Minibinder variants against a Kordiimonas phosphohistidine phosphatase

The target is phosphohistidine phosphatase from Kordiimonas.

Target sequence: MAKLFLLRHAKSDWGMGLPDHDRPLNARGQAAAAQMGQWLAKDDTCPKLVICSTAQRTRETLAILTEAGGLSFDVLYEPALYGAGTETIRQIIVTDAGQYESVLLIGHNPGFHDMAFRSAKGGDSELIRRLGAKYPTCTLSILEFDAPCLEQADLESGRLLNFVRPKDLT

Starting binder sequence: QSVRIRPKNGLFTSRFRLPDGDFLELDSPSLDVAFFVAKEVQRVLATDPAALPAALERIREYVRARAV

Predicted complex (target, then binder):
């Protein structure tokens, strides 16, 4: 069954004079990204394809989690994912997920929060309540769909398998 | 435009289709370097493809300066 992993970038910092797109992670964000990478390394269904926004904070989140987890991904940096709403996120998935059974997206709120909440039609009611309440930085949703790949999935009829916040990793 | 990067033998490989239909592959020591390289190649191809050879010399110097 196809799986969608939605990761909001880790906590960012304000660099002096930097545009929003170029803001880097802060030290707490770097630590959270490393912990998330180690968590993903224990998941034998961890995706082989990452679609990552071009923002500095999403690229840093990916680089750190990849190294900390010893992970190996095919990576697609997608400019349209920066600040994307749910329809744009859906179009990126349909266009770029290809034959992969599972895909990790690294991006931004409010689009990732909205997408995860619209997709989560089934699953543990407590996880769904947490997801609906807020979507902190470096938070991961794992959604499952009754389809062989995401291109064929009804992305509004998913099952929330997990909702993992940085505080859940300690 | 999207950028595709693959891990390969401890490096990160970017691949580009050139206007003549041939391919260019560039290896980088990190995802951050690979991303920068890909964006520079895409920018040159979009604005002045004839400048690519000169841009590649600068890009290779940038990569070498960041290799350990």
């Amino acid at each position: 069954m196809a799986k969608l992993f939605l990761l909001r970038h880790a906590k960012s910092d304000w660099g002096m004079g930097l545009p929003d797109h170029d803001r880097p992670l802060n030290a707490r964000g770097q630590a959270a990204a490393a912990q998330m990478g180690q968590w993903l390394a224990k998941d034998d269904t961890c995706p082989k394809l990452v679609i990552c926004s071009t923002a500095q904070r999403t690229r840093e989140t990916l680089a750190i989690l990849t190294e900390a987890g010893g992970l190996s991904f095919d990576v697609l940096y997608e400019p349209a994912l920066y600040g994307a709403g749910t329809e744009t996120i859906r179009q990126i998935i349909v266009t770029d997920a290809g034959q992969y059974e599972s895909v990790l997206l690294i991006g931004h709120n409010p689009g990732f929060h909205d997408m995860a909440f619209r997709s989560a039609k089934g699953g543990d009611s407590e996880l769904i309540r947490r997801l609906g309440a807020k979507y902190p930085t470096c938070t991961l949703s794992i959604l499952e769909f009754d389809a062989p790949c995401l291109e064929q999935a009804d992305l509004e009829s998913g099952r929330l398998l997990n909702f993992v916040r940085p505080k859940d990793l300690t | 435009q999207s950028v595709r990067i693959r891990p390969k033998n401890g490096l990160f490989t970017s691949r580009f289709r050139l206007p003549d239909g041939d391919f260019l592959e560039l290896d980088s020591p990190s995802l951050d370097v690979a991303f920068f390289v890909a964006k520079e190649v895409q920018r040159v191809l979009a604005t002045d493809p004839a400048a690519l050879p000169a841009a590649l010399e600068r890009i290779r110097e940038y990569v070498r300066a960041r290799a350990v």

All structures and changes in binding described here are computed predictions, not laboratory measurements.

1. True or false: with the starting binder as parent, phenylalanine in place of Ser2, isoleucine in place of Arg4 and valine in place of Pro7 are predicted to favor binding. Result: False; they strongly disfavor it. The parent's Ser2 rests against target Leu76 and Glu78, and its Pro7 against target Phe73. The variant cannot be placed reliably on the target, and no single edit can be blamed.

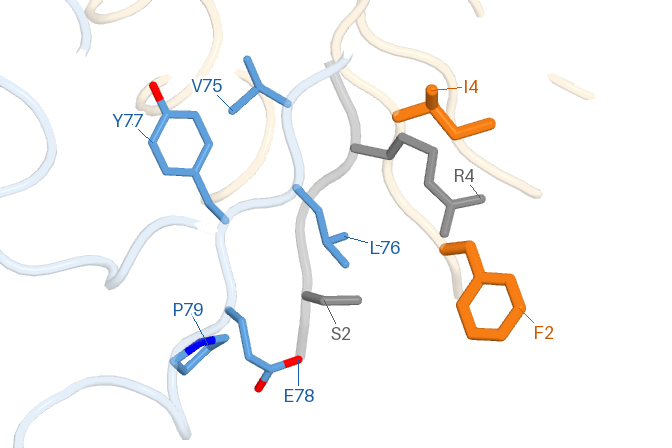
Phenylalanine at 2 and isoleucine at 4, overlaid on the parent's pose near target Val75 to Pro79, with old side chains gray, new ones orange and target residues blue. These views use one predicted model apiece and draw its polar contacts as dashes; a bond that most other predictions lack is treated as absent in the text.

2. In predicted binding, is tryptophan in place of Ile5 an improvement or a regression? Result: A regression. Ile5, on the binder's first strand, makes a backbone hydrogen bond with target Val75 and lies against target Tyr77. The variant has no dependable docking, perhaps because the bulky indole crowds the paired strands.

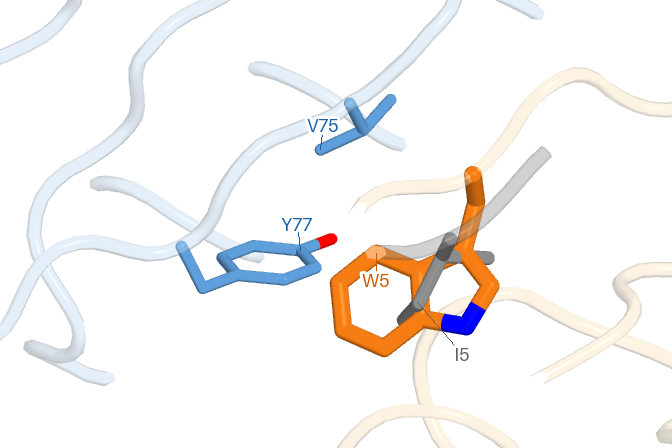
Tryptophan at 5, overlaid on the parent's pose beside target Val75 and Tyr77.

3. Do methionine in place of Val3, tyrosine in place of Arg4 and glutamine in place of Phe35 weaken the modelled interaction? Result: Yes, greatly. The parent's Val3 pairs its backbone with target Tyr77, while Phe35, on the binder's first helix, nestles against target Thr54, Arg59 and Tyr77. With strand and helix both altered, no convincing complex emerges.

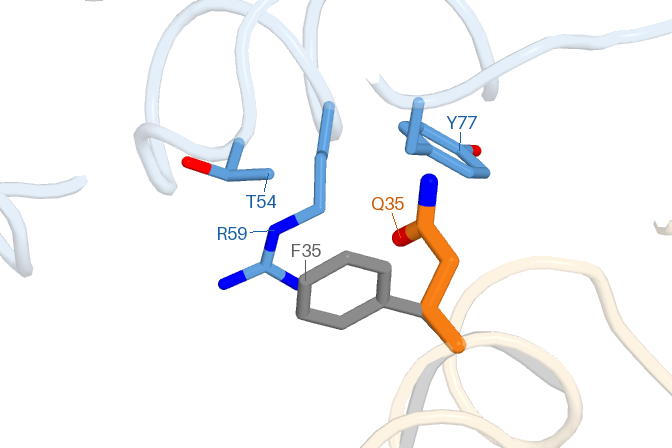
Glutamine at 35, overlaid on the parent's pose with target Thr54, Arg59 and Tyr77.

4. How does aspartate in place of Phe35 affect the computed bound state? Result: It is severely destabilised. This edit alone leaves the binder's placement uncertain. A short, charged side chain probably cannot replace the ring's broad contact with target Thr54, Arg59 and Tyr77, even with a positive arginine nearby.

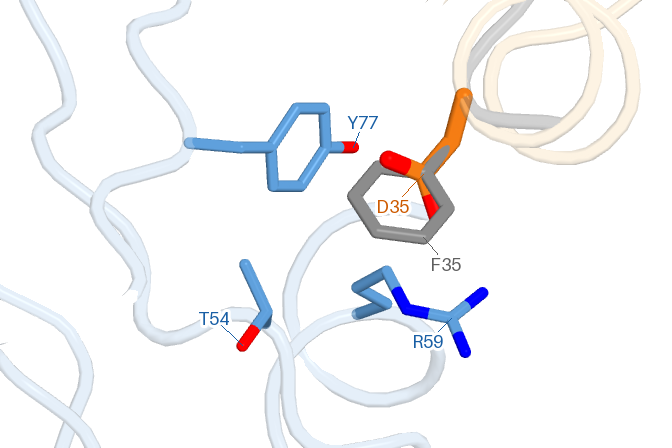
Aspartate at 35 among target Thr54, Arg59 and Tyr77, drawn on the parent's pose.

5. If valine in place of Arg6 and asparagine in place of Phe35 were the only differences from the parent, would predicted binding remain the same? Result: No, it would fall sharply. No reliable arrangement is found. The parent's Arg6 only grazes target Asp74, so losing the ring at 35 is the likelier cause, though the edits are not separated.

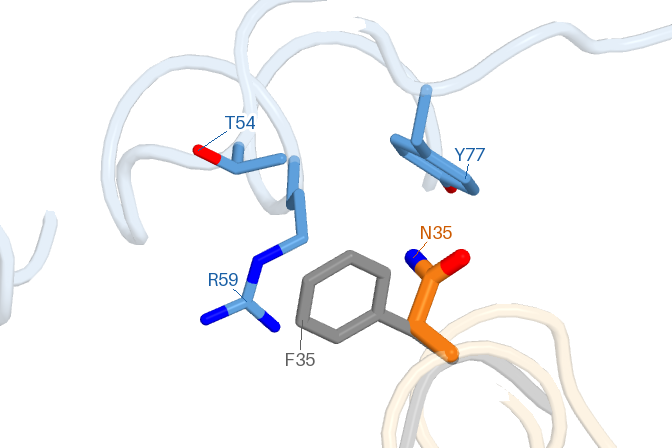
Asparagine at 35, superimposed on the parent's pose near target Thr54, Arg59 and Tyr77.

6. True or false: leucine in place of Asp32 is expected to favor binding. Result: True, by a wide margin. On the binder's helix, aspartate merely brushes target Arg59, whereas leucine settles against target Ala63, suggesting that nonpolar packing suits this face of the target helix. Binder Phe35 also gains target Val75, and binder Ala38 meets target Tyr77 as Ile5 leaves it. Binder Lys39, however, now approaches the similarly charged target Arg59. This variant becomes the parent.

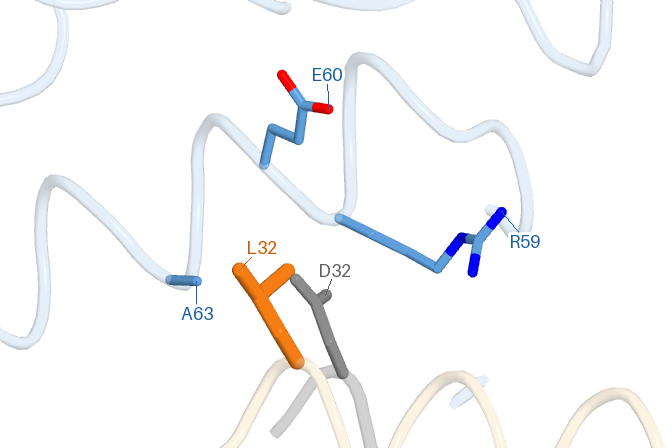
Leucine at 32 with target Arg59, Glu60 and Ala63.

7. Is glycine in place of Thr47 an improvement or a regression in modelled binding? Result: Neither; it performs on par. Neither residue keeps a contact with the target from this helix position, which probably explains the indifference. The parent retains Thr47.

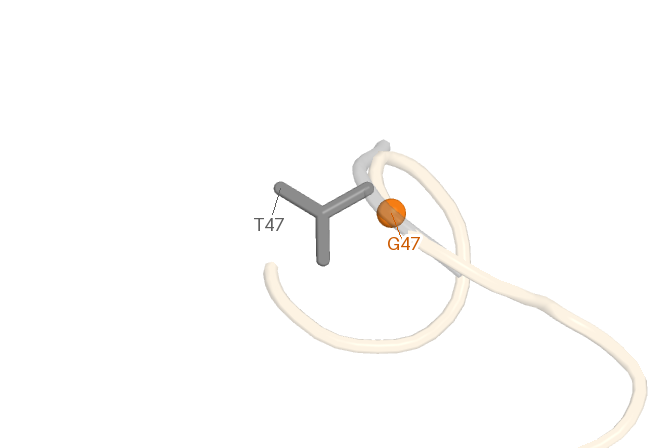
Glycine at 47, with no target residue close enough to draw.

8. Does lysine in place of Leu32 weaken the predicted interaction? Result: Yes, it does. Leucine's contact with target Ala63 disappears and lysine finds no lasting partner, although binder Phe35 picks up target Leu62. A positive charge may also be unwelcome near target Arg59.

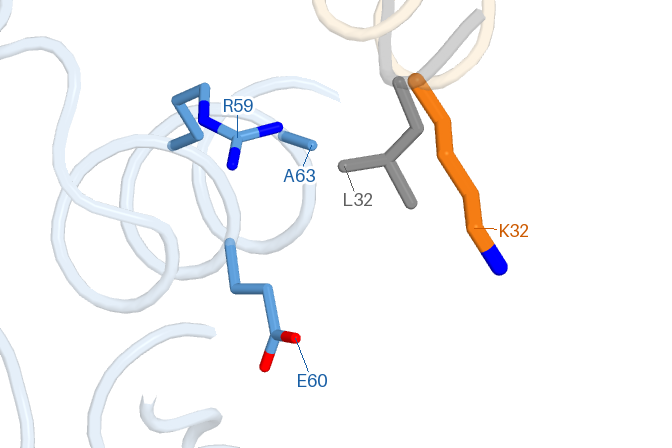
Lysine at 32 with target Arg59, Glu60 and Ala63.

9. What do aspartate in place of Phe36 and serine in place of Lys39 do to the modelled bound state? Result: They stabilise it. On the binder's helix, Phe36 has no regular partner, but Asp36 forms a salt bridge with target Arg59. Ser39 removes a positive charge near that arginine and hydrogen-bonds to target Tyr77. Better charge matching is a plausible reason, with neither edit isolated. Both are carried forward.

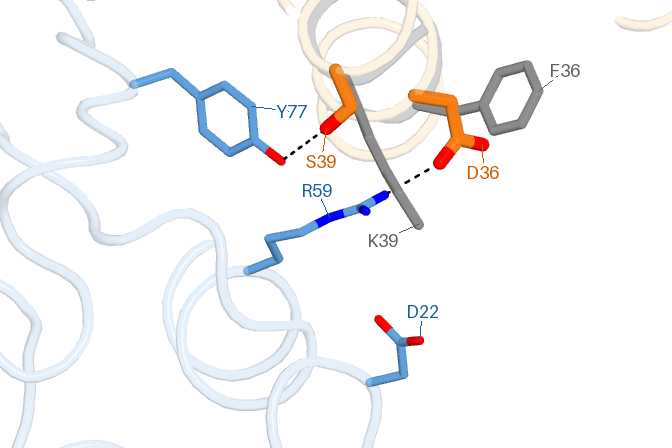
Aspartate at 36 and serine at 39 with target Asp22, Arg59 and Tyr77.

10. With isoleucine in place of Val3, leucine in place of Arg4 and glutamate in place of the binder's Asp22, would computed binding remain the same? Result: No, it would increase. Ile3 keeps the backbone bond to target Tyr77 and adds packing against it. Leu4 has less contact with target Leu76 than arginine does, and Glu22 stays off the interface. Binder Ile5 regains target Tyr77 and binder Leu31 reaches target Thr66 and Val75, while the Asp36 salt bridge is among the contacts lost. The added packing may outweigh those losses. All three edits enter the parent.

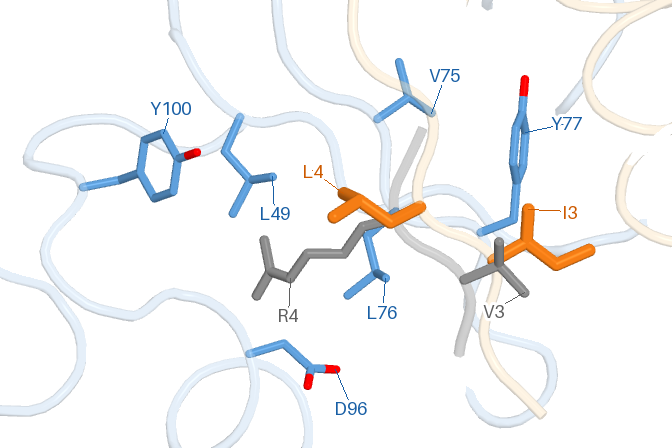
Isoleucine at 3 and leucine at 4, with target residues including Val75, Leu76 and Tyr77.

11. True or false: valine in place of Gln1 is predicted to favor binding. Result: False; it disfavors binding. Either residue only skims target Pro79, but in the variant, binder Ile3 and Ile5 lose their packing on target Tyr77. The terminal edit may shift the strand, at a cost that the returning Asp36 salt bridge does not repay.

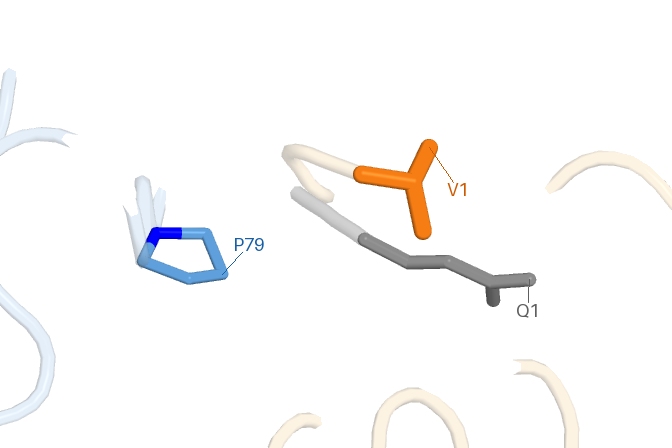
Valine at 1 beside target Pro79.

12. For expected binding, are serine in place of Ile3 and lysine in place of Leu31 an improvement or a regression? Result: A large regression. The parent's Ile3 leans on target Tyr77, and its Leu31 sits among target Leu62, Ala63, Thr66 and Val75. The variant lacks a trustworthy pose, plausibly because two nonpolar anchors turn polar together.

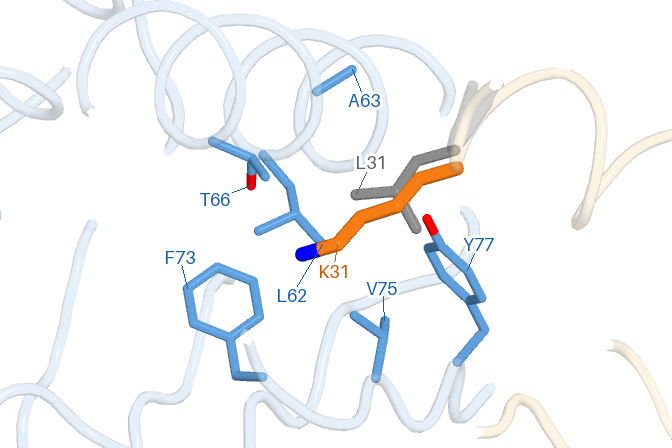
Lysine at 31, overlaid on the parent's pose near target Leu62, Ala63, Thr66 and Val75.

13. Do tryptophan in place of Pro7 and valine in place of Phe35 weaken the computed interaction? Result: Yes, severely. The binder's position becomes uncertain. Tryptophan may be too large for proline's spot against target Phe73, and valine too small to span target Thr54, Arg59 and Tyr77, but this variant cannot distinguish the two effects.

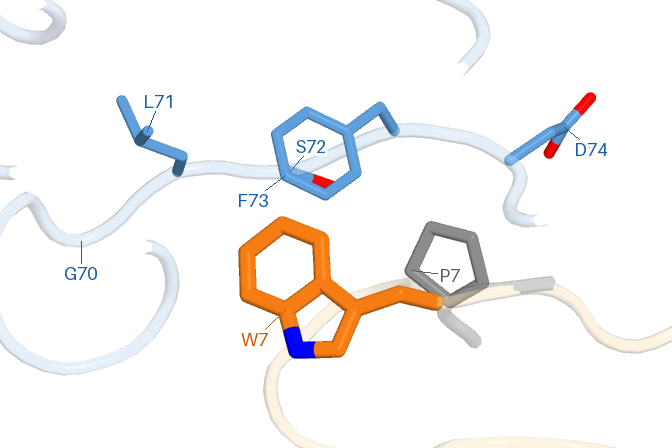
Tryptophan at 7, drawn on the parent's pose beside target Gly70 to Asp74.

14. How do tyrosine in place of Arg6, aspartate in place of Asn9 and histidine in place of Phe35 affect the predicted bound state? Result: It is destabilised. Tyr6 gives up the salt bridge that Arg6 makes with target Asp74 in this parent, while loop position 9 remains out of contact. His35 lies against target Arg59 and Tyr77 and hydrogen-bonds to the arginine, but misses target Thr54. Its flat ring may preserve part of phenylalanine's role.

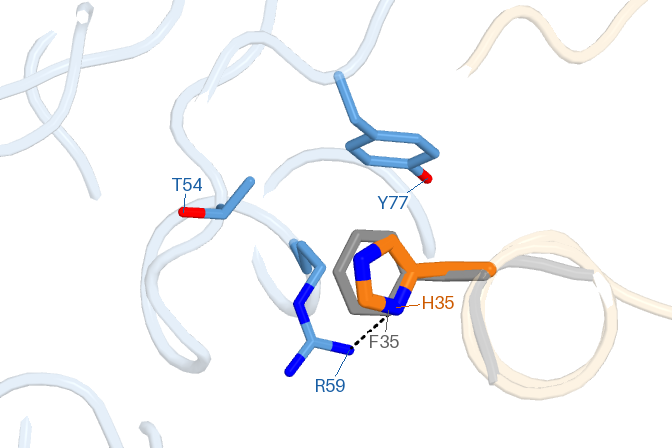
Histidine at 35 with target Thr54, Arg59 and Tyr77.

15. If valine in place of Phe35 were the only edit, would modelled binding remain the same? Result: No, it would drop steeply. Valine still meets target Arg59 and Tyr77 but no longer Thr54. Binder Ile3 and Ile5 also lose their packing on target Tyr77, and binder Leu31 loses target Ala63. Being nonpolar is apparently insufficient here: the ring's size and shape seem to matter.

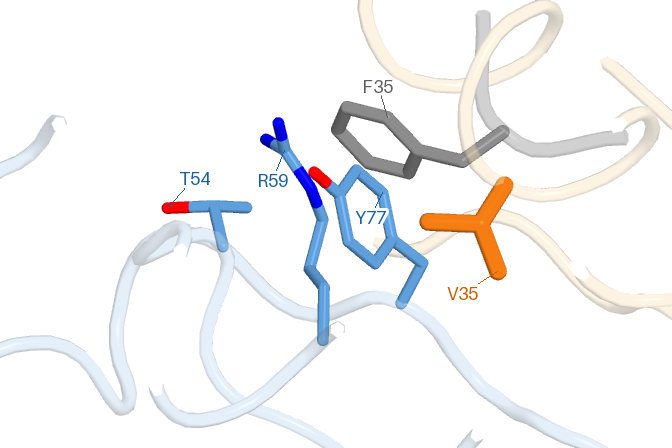
Valine at 35 among target Thr54, Arg59 and Tyr77.

16. True or false: arginine in place of Ile5, asparagine in place of Arg6 and glutamate in place of Asp36 are expected to favor binding. Result: False; they heavily disfavor it. No credible docking is obtained. The edits put a charge where Ile5 lies against target Tyr77 and remove the arginine paired with target Asp74. Either could matter more than lengthening Asp36, which hardly reaches target Arg59 in the parent.

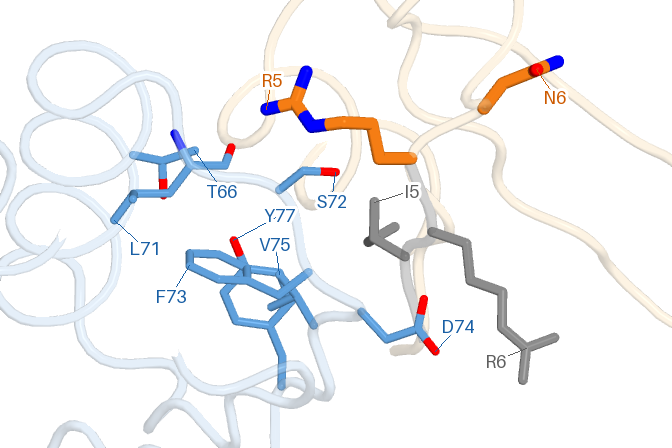
Arginine at 5 and asparagine at 6, overlaid on the parent's pose near target Phe73, Asp74, Val75 and Tyr77.

17. Are isoleucine in place of Gln1, tyrosine in place of Pro7 and methionine in place of Leu31 an improvement or a regression in predicted binding? Result: A major regression. Ile1 stays peripheral, Tyr7 loses proline's contact with target Phe73, and Met31 holds the target helix but lets go of target Val75. Packing on target Tyr77 and Thr54 also thins, so the damage may be spread across the interface.

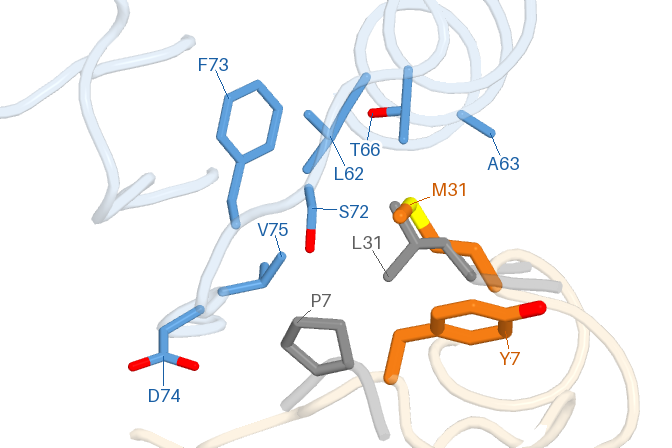
Methionine at 31 and tyrosine at 7, with target residues including Leu62, Thr66, Phe73 and Val75.

18. Does glutamate in place of Leu31 weaken the modelled interaction? Result: Yes, drastically. The binder can no longer be positioned with confidence. Leucine occupies a largely nonpolar patch formed by target Leu62, Ala63, Thr66 and Val75, where a carboxylate would probably shed water without finding a compensating charge.

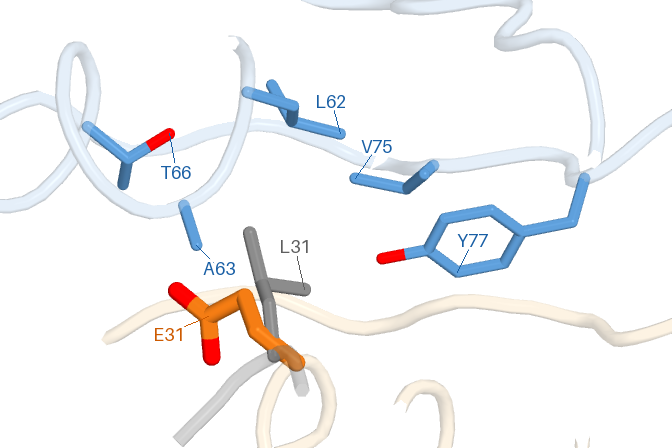
Glutamate at 31, superimposed on the parent's pose with target Leu62, Ala63, Thr66, Val75 and Tyr77.

19. What is the impact of glutamate in place of Gln1, tyrosine in place of Leu31 and glutamate in place of Leu32 on the computed bound state? Result: It is essentially unaltered. Glu1 scarcely meets target Pro79. Tyr31 keeps target Thr66 and Val75, loses Leu62 and Ala63, and hydrogen-bonds to the backbone of target Phe73. Glu32 trades contact with target Glu60 and Ala63 for a salt bridge to Arg59. New polar bonds may offset the lost packing, and the parent is kept.

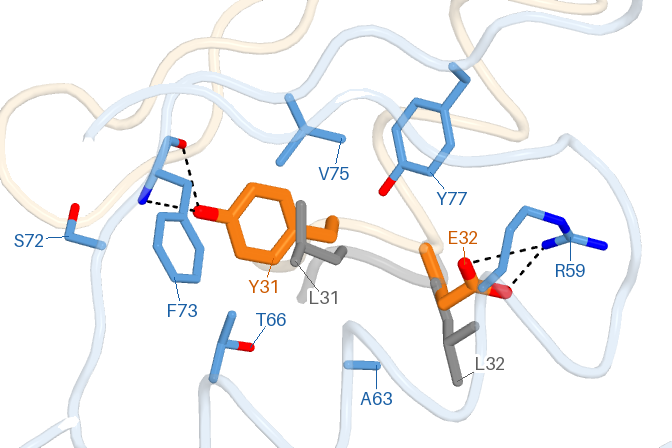
Tyrosine at 31 and glutamate at 32, with target residues including Arg59, Thr66, Phe73 and Val75.

The best design overall is variant 10, predicted to bind far better than the start, with a confidently modelled interface. It carries Ile3, Leu4, Glu22, Leu32, Asp36 and Ser39.

Final binder sequence: QSILIRPKNGLFTSRFRLPDGEFLELDSPSLLVAFDVASEVQRVLATDPAALPAALERIREYVRARAV

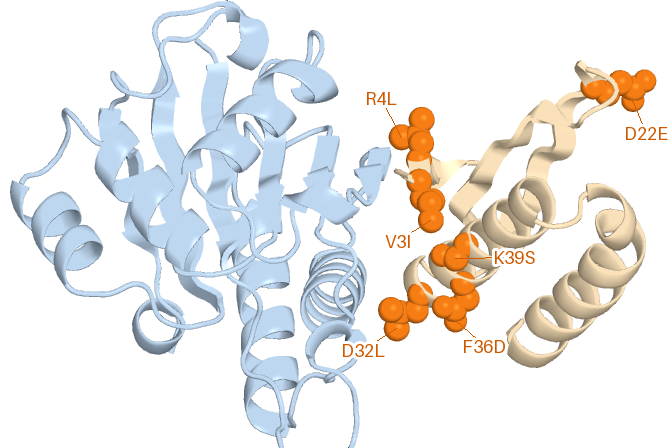
The whole final complex, with the target pale blue, the binder pale orange and side chains that differ from the start as orange spheres.

The predictions favor a binder that pairs a strand with the target's Asp74 to Tyr77 strand and sets a helix alongside. On the binder's strand, branched nonpolar Ile3 and Ile5 make backbone bonds to target Tyr77 and Val75 respectively, and both press against Tyr77. Binder Arg6 pairs with target Asp74 and compact Pro7 meets target Phe73, though neither is tested alone.

On the binder's helix, the predictions favor phenylalanine at 35, against target Thr54, Arg59 and Tyr77; every variant replacing it fares worse. Leucines at 31 and 32 cover the target helix, although tyrosine and glutamate there perform on par in a combined variant. Aspartate at 36 with serine at 39 is also favored, but the salt bridge from 36 is dispensable and appears in several weaker variants. The changes to avoid are a small or polar residue at 35, tryptophan at 5, valine at 1, a charge at 31 and, probably, lysine near target Arg59.